A nanobody against a TACK-group nucleotidyltransferase domain

This site posed a problem of mixed chemistry. Aliphatic side chains and a glycine-containing loop lay among lysines and an arginine, so a binder had to cover nonpolar surface while accommodating exposed backbone and positive charge. The target was a nucleotidyltransferase domain-containing protein from the TACK group of archaea, and the binder was a 124-residue nanobody.

Target sequence: MRRRSSNSVKIFYPRYDRDYIIETLKRKFKELGKKYNIKLAILFGSYATGKFTASSDIDILVVHDSKKRNLYRRLRIELNLMGIELHIYKINEYRRLKGRINKMIKGGVLLYSSDRL

Starting nanobody: QVQLQESGGGLVQAGGSLRLSCAASGRLDSSYVLGWFRQAPGKEREFVAAIIWSVGITYDADSVKGRFAISRDNAKNTVYLQMNSLKPEDTAVYYCAANSNGNLTNNPSSYYYWGQGTQVTVSS

Structure prediction before any mutation:
Amino acid sequence: MRRRSSNSVKIFYPRYDRDYIIETLKRKFKELGKKYNIKLAILFGSYATGKFTASSDIDILVVHDSKKRNLYRRLRIELNLMGIELHIYKINEYRRLKGRINKMIKGGVLLYSSDRL
Amino acid sequence: QVQLQESGGGLVQAGGSLRLSCAASGRLDSSYVLGWFRQAPGKEREFVAAIIWSVGITYDADSVKGRFAISRDNAKNTVYLQMNSLKPEDTAVYYCAANSNGNLTNNPSSYYYWGQGTQVTVSS
């Protein structure tokens, strides 16, 4: 069954269902957390609040102590989802910017946290 | 199943300080977010502060920023709210609350576990 024609009406469909994205990301970060020494991963922004459109990014905060180079690129490949926007901080950077970052993630959804900090 | 019990409320003069405690019975794992809410007479329950139990990351309401600080002690299974520079408008019943699904929300309906509350009265 075909969805509505895109050439006659400007309709904003999200790329993904919100619950699907949350569960998919939780599953992926369960694996990636250990692999990349991730301390915290949080979905925030419009997907977290449910106020997203077709053009909205999927905003993810990642705090890590990884030794691997090019973590941004590695995580984009591993997540393999369109529209992902990664906000990646080393744990020391997070500590310095904590006030601003914590305001940013208000109303978000915890995807992963390490039991060891 | 988690049970929450607040303590440490009381009467305090404006400009004073008070520390609330929230003892949890039951295991708090990495999925838990704990928070403090408050309710003044005739008003809706208002978010104060929250903490991600596993990592100790906190956030707070703008109305209390710089004055209140949430913290936790993993060994005692307890969350605290340090309240400084208290004002009469901070007078309320303070509730400890938790959710086990990682919601970093200020919406009380997303918190499933609640304490019975402790009264804080700030006199001018």

All structures were computer models, and the outcomes were predicted from them rather than measured. Numbering runs sequentially along each chain, not by an antibody scheme.

At the start, the nanobody's CDR2 lay against target L40, Y94, K106, L110 and L117, while CDR3 made backbone hydrogen bonds with target G107, G108 and L110. Each variant carried mutations in the nanobody and was compared with the reference, the best design up to that point.

1. With L34->F/S54->T, the modelled interface improved. Position 34 in CDR1 had no persistent target contact as either residue, and T54 in CDR2 kept the serine's hydrogen bond to target S113. Binder L104 lost its packing against target I42 and G108, so the contacts did not explain the gain. This variant became the reference.

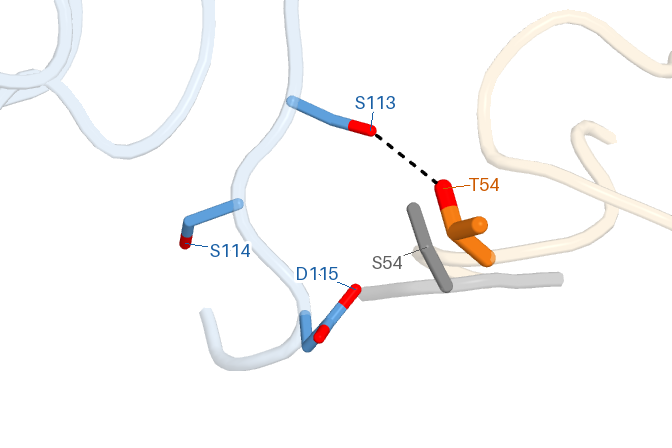
S54->T beside target S113, S114 and D115, with the old side chain gray, the new one orange and target residues blue. These views use one predicted model apiece and draw its polar contacts as dashes; the text follows the consensus of the predictions, so the two can differ.

2. I57->L/S100->K ranked far worse. In the reference, I57 of CDR2 rested on target L40 and I105; leucine kept I105 but exchanged L40 for N102. Moving the side-chain branch may have spoiled a nonpolar fit. Position 100 in CDR3 stayed out of steady contact, although its added charge could also have mattered.

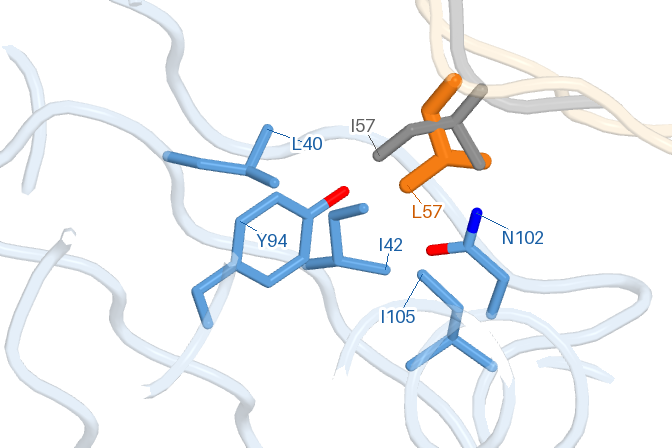
I57->L among target L40, Y94, N102 and I105.

3. The CDR3 pair G102->D/N103->I was far inferior by the score, and the model could not place the nanobody reliably. G102 had hydrogen-bonded backbone to backbone with target L110, while N103 had only grazed target R18, G108 and V109. Glycine permits close approach and unusual backbone angles, either of which aspartate might have prevented.

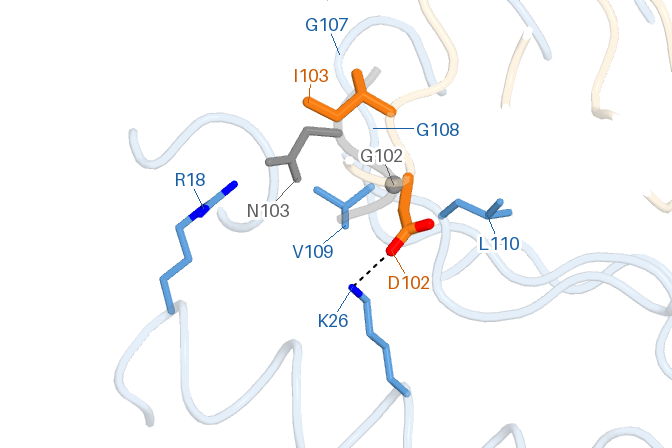
G102->D/N103->I near target R18, G108, V109 and L110.

4. S31->Y/G102->V was predicted to bind much more weakly, with no dependable binding geometry. S31 in CDR1 had made no lasting contact, whereas G102 had paired with the target strand at L110. A branched valine could have obstructed that pairing, though the bulky tyrosine remained a possible cause.

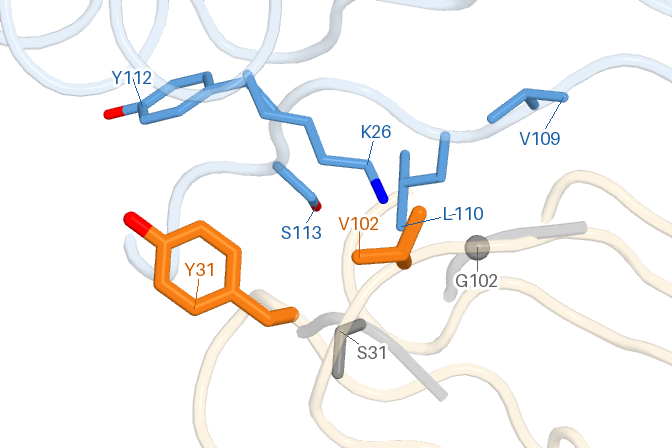
S31->Y/G102->V near target K26, V109, L110 and S113.

5. On introducing I57->K/N101->D, the modelled interface deteriorated sharply and the nanobody's placement became uncertain. I57 had covered target L40 and I105, and N101 in CDR3 had made a backbone hydrogen bond to target K26. Putting a charge against two aliphatic residues was plausibly costly, but the aspartate's share could not be separated.

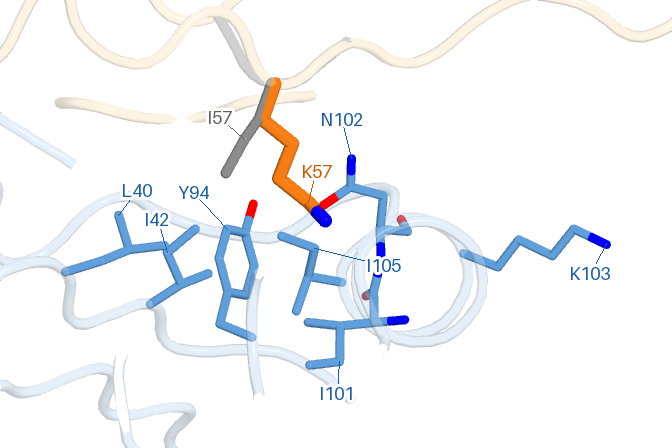
I57->K, laid onto the reference pose, near target L40, Y94 and I105.

6. S30->N/I57->T ranked worse. In CDR1, S30 had just brushed target L110 and S113, and asparagine made hydrogen bonds with S113. T57 hydrogen-bonded to target Y94 instead of packing against L40 and I105. The new polar contacts apparently did not repay the lost nonpolar ones.

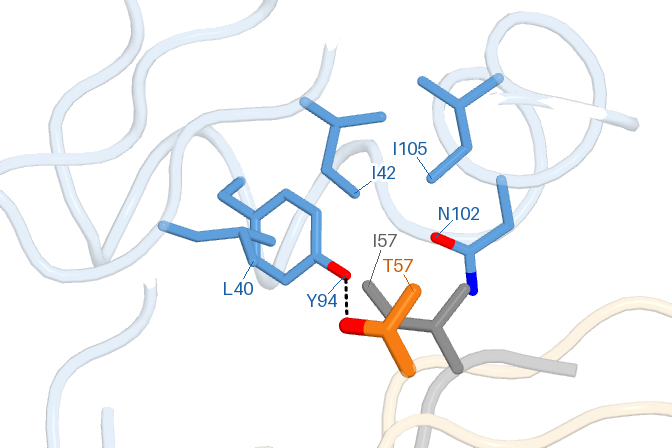
I57->T beside target L40, Y94 and I105.

7. For S30->L/I57->V, the prediction was weaker binding. L30 reached target D115, and binder V55 gained contact with target R116. Valine, one carbon shorter than isoleucine, only skimmed target L40, Y94, N102 and I105, suggesting that nonpolar character at 57 was insufficient without the reach.

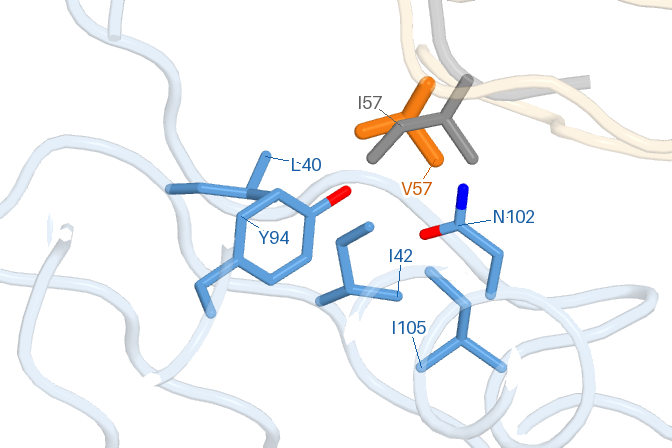
V57 from I57->V, facing target L40, Y94, N102 and I105.

8. S30->R/L104->Q proved far inferior by the score and gave no trustworthy docking arrangement. S30 had been marginal, while L104 in CDR3 had bonded through its backbone to target G107 and G108. Glutamine could in principle make the same bonds, so leucine may have helped position the loop. Arginine also added positive charge toward a basic site.

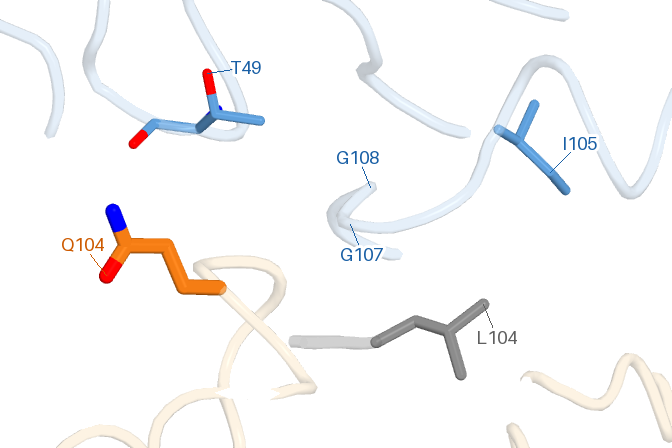
L104->Q, laid onto the reference pose, beside target I105, G107 and G108.

9. S31->D/N103->H was predicted to bind more tightly. Where serine had made no steady contact, D31 formed a salt bridge with target K26 and lay against target L110. H103 turned asparagine's glancing contacts into packing against target V109. Both changes made chemical sense, and neither could take sole credit. This variant became the reference, retaining F34 and T54.

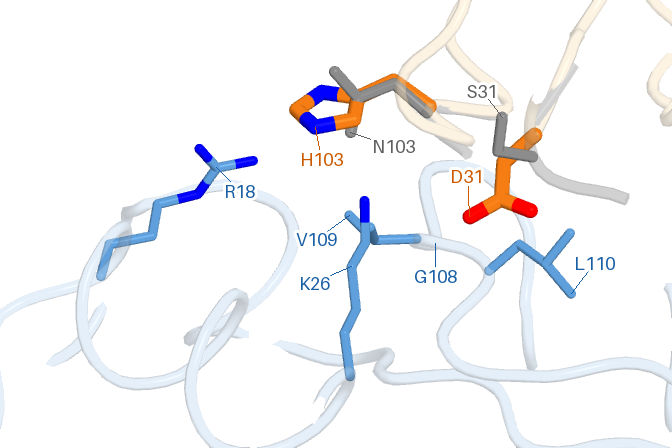
S31->D/N103->H with target K26, V109 and L110.

10. T54->S/S100->N left the ranking about the same. Serine preserved the hydrogen bond to target S113, and position 100 remained without a stable partner. The hydroxyl at 54 therefore seemed more relevant than threonine's methyl group. The reference was kept.

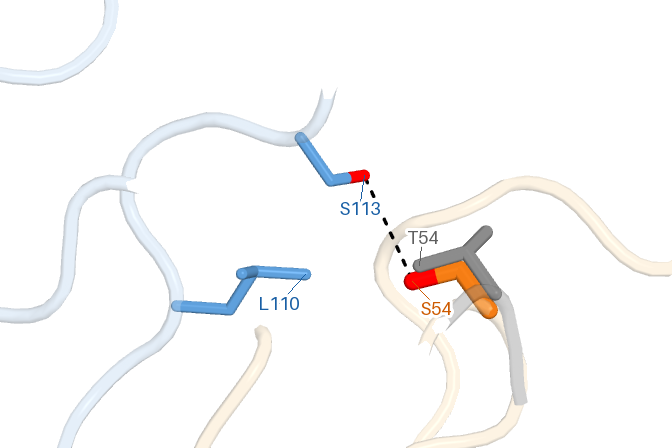
T54->S beside target L110 and S113.

11. With I57->L/N101->L, the modelled interface deteriorated greatly. L101 preserved the backbone hydrogen bond to target K26. L57 touched target Y94, N102 and I105 but again missed L40. That repeated loss pointed toward isoleucine's shape, although a cost from the nonpolar residue at 101 was not excluded.

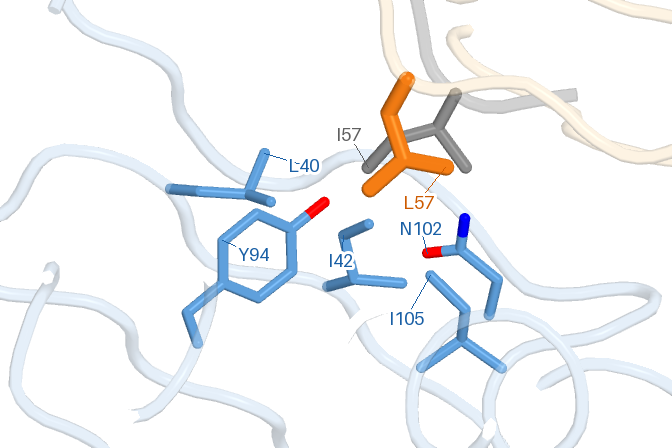
I57->L against target L40, Y94, N102 and I105.

12. I57->L/L104->R ranked far worse, and no binding mode emerged with confidence. The mutations altered both the residue covering target L40 and I105 and the one bonded to target G107 and G108. Arginine near target K106 might have been repelled, but leucine at 57 had already accompanied large losses.

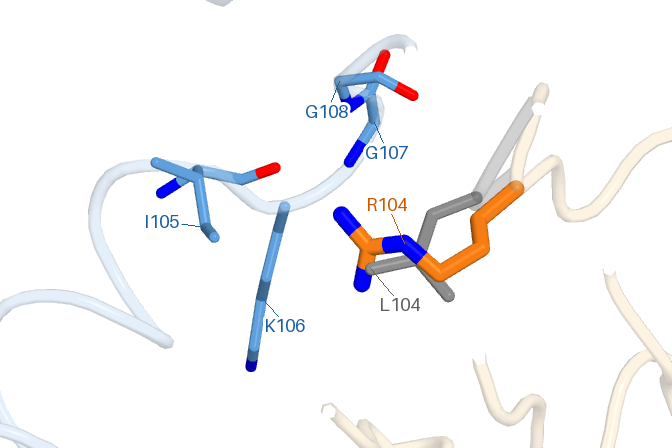
L104->R, laid onto the reference pose, near target K106, G107 and G108.

13. Much weaker binding was predicted for H103->V/L104->H, whose position on the target was unresolved. H103 had rested on target V109, next to the backbone bonds from L104 to target G107 and G108. Changing both neighbours may have disturbed the shape of this stretch of CDR3.

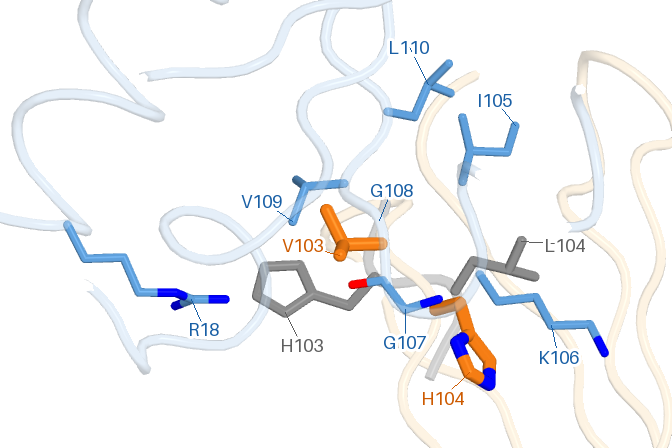
H103->V/L104->H, laid onto the reference pose, near target G107, G108 and V109.

14. Y59->P/N101->R was roughly level with the reference by the score. Proline in CDR2 kept tyrosine's contact with target K106, and R101 added a salt bridge to target E23 while retaining the backbone bond to K26. Binder D62 paired with target K106, binder K65 no longer sat near that like charge, and binder L104 gained packing on target G107 and G108. However, binder V55 lost target L40 and binder I57 lost target I105. Gains and losses may have cancelled, and the reference stood.

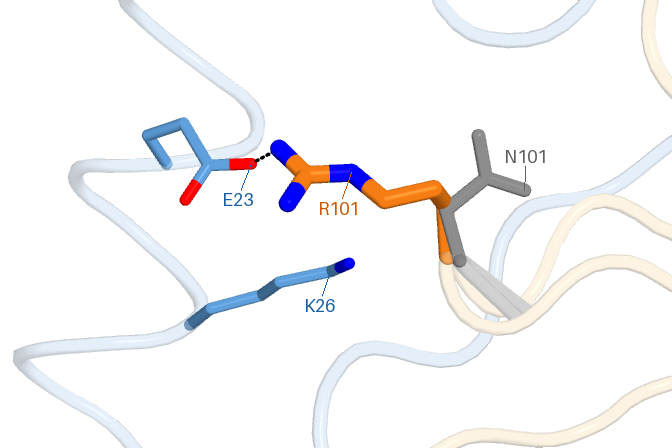
N101->R beside target E23 and K26.

15. D31->W/I52->V ranked worse. Tryptophan lay across target K26, L110 and L111 but could not form the salt bridge. In CDR2, shortening I52 left only a faint contact with target L110, and binder V55 lost target L40. Neither the larger ring nor the separation of binder K65 from target K106 appeared to compensate.

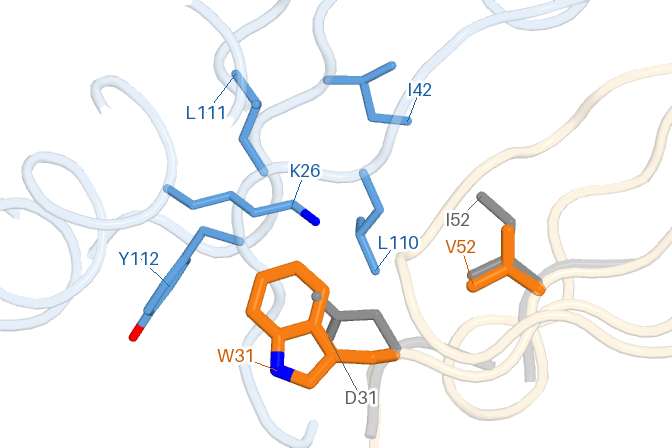
D31->W/I52->V near target K26, L110 and L111.

16. Y59->R/G102->S caused a large deterioration of the modelled interface, leaving the nanobody without a reliable orientation. Arginine put a positive charge where tyrosine had touched target K106. Serine added a side chain where glycine had paired with target L110, and even this small one may have been too much, consistent with the aspartate and valine variants.

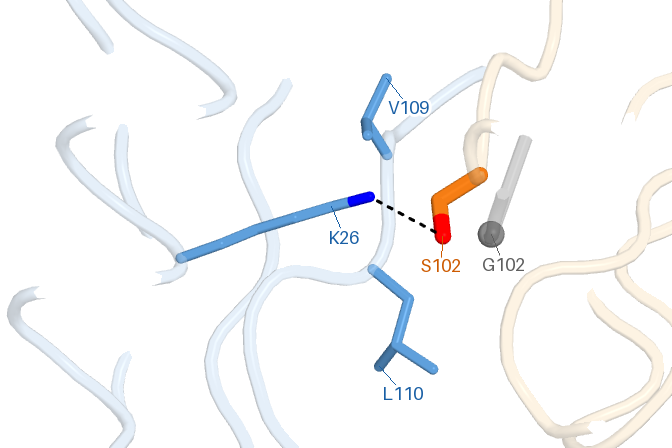
G102->S next to target K26, V109 and L110.

17. I52->T/Y59->L was predicted to bind far more weakly, and the model did not settle on a credible complex. I52 had covered target L110, and Y59 had lain against target K106. Since the proline variant had managed without tyrosine, a smaller, polar residue at 52 was a reasonable suspect, though leucine could have contributed.

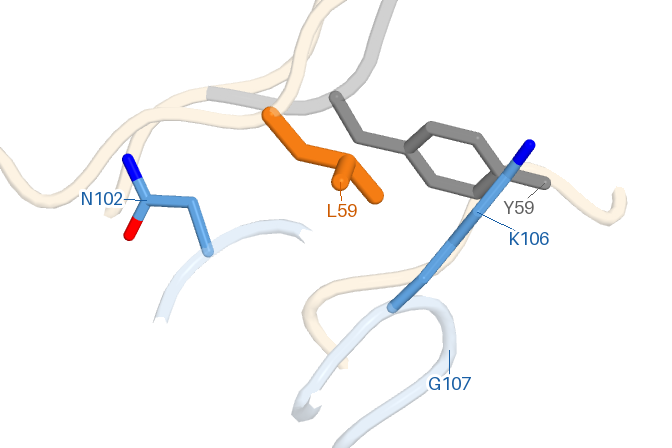
Y59->L near target N102, K106 and G107.

18. Y59->V/L104->P was inferior by the score and bound in a different pose in the model. V59 met target L110 instead of K106. P104 contacted target L40 and L110 and made a backbone hydrogen bond to S113, replacing the bonds to G107 and G108. Proline lacks an amide hydrogen, which may have disfavored the original backbone pairing.

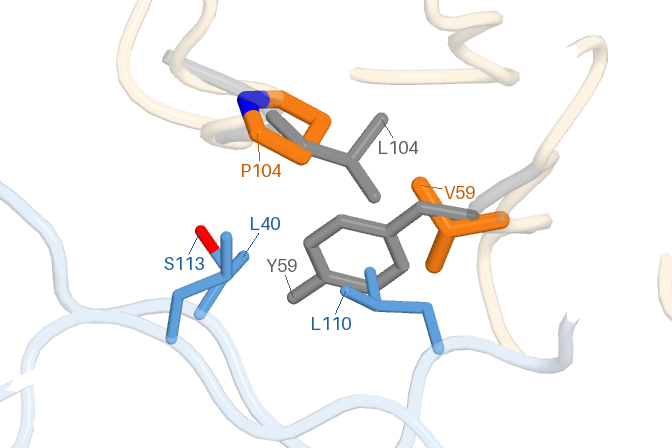
Y59->V/L104->P near target L40, L110 and S113, with the old binder laid onto the new pose.

The best design was variant 9, carrying S31->D/L34->F/S54->T/N103->H. It ranked far better than the starting nanobody, and its predicted interface was moderately confident.

Final nanobody: QVQLQESGGGLVQAGGSLRLSCAASGRLDSDYVFGWFRQAPGKEREFVAAIIWTVGITYDADSVKGRFAISRDNAKNTVYLQMNSLKPEDTAVYYCAANSNGHLTNNPSSYYYWGQGTQVTVSS

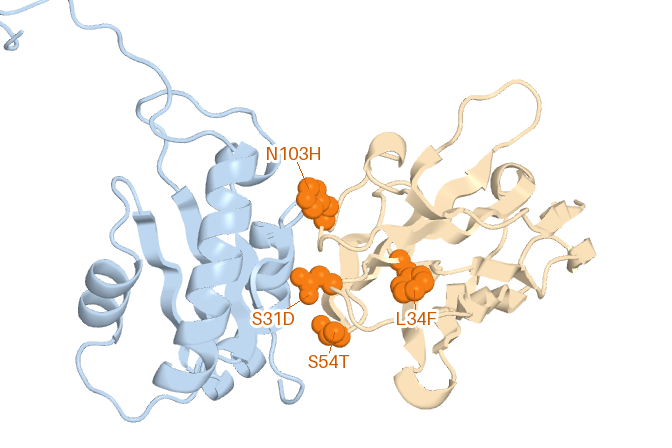
The final complex, with the target pale blue, the binder pale orange and side chains that differ from the start as orange spheres.

Because the mutations came in pairs, the preferences at individual positions remained inferences. The predictions favored a CDR3 that paired its backbone with the target, using glycine at 102 against target L110 and leucine at 104 against target G107 and G108, with histidine between them over target V109. In CDR2 they favored isoleucine at 52 on target L110, isoleucine at 57 on target L40 and I105, and a small hydroxyl residue at 54 for target S113. Binder V55, never varied, covered target L40 and L117. An acidic residue at 31 suited target K26, and F34 accompanied a gain without a steady contact.

Positions 59 and 101 tolerated proline and arginine together, and binder K65 remained close to the like charges of target K103 and K106. The predictions argued against any side chain at 102, against replacing L104, and against shortening, rebranching or adding polarity to the isoleucines. Overall they favored preserving the backbone pairing and close aliphatic fit, with complementary charge placed beside them.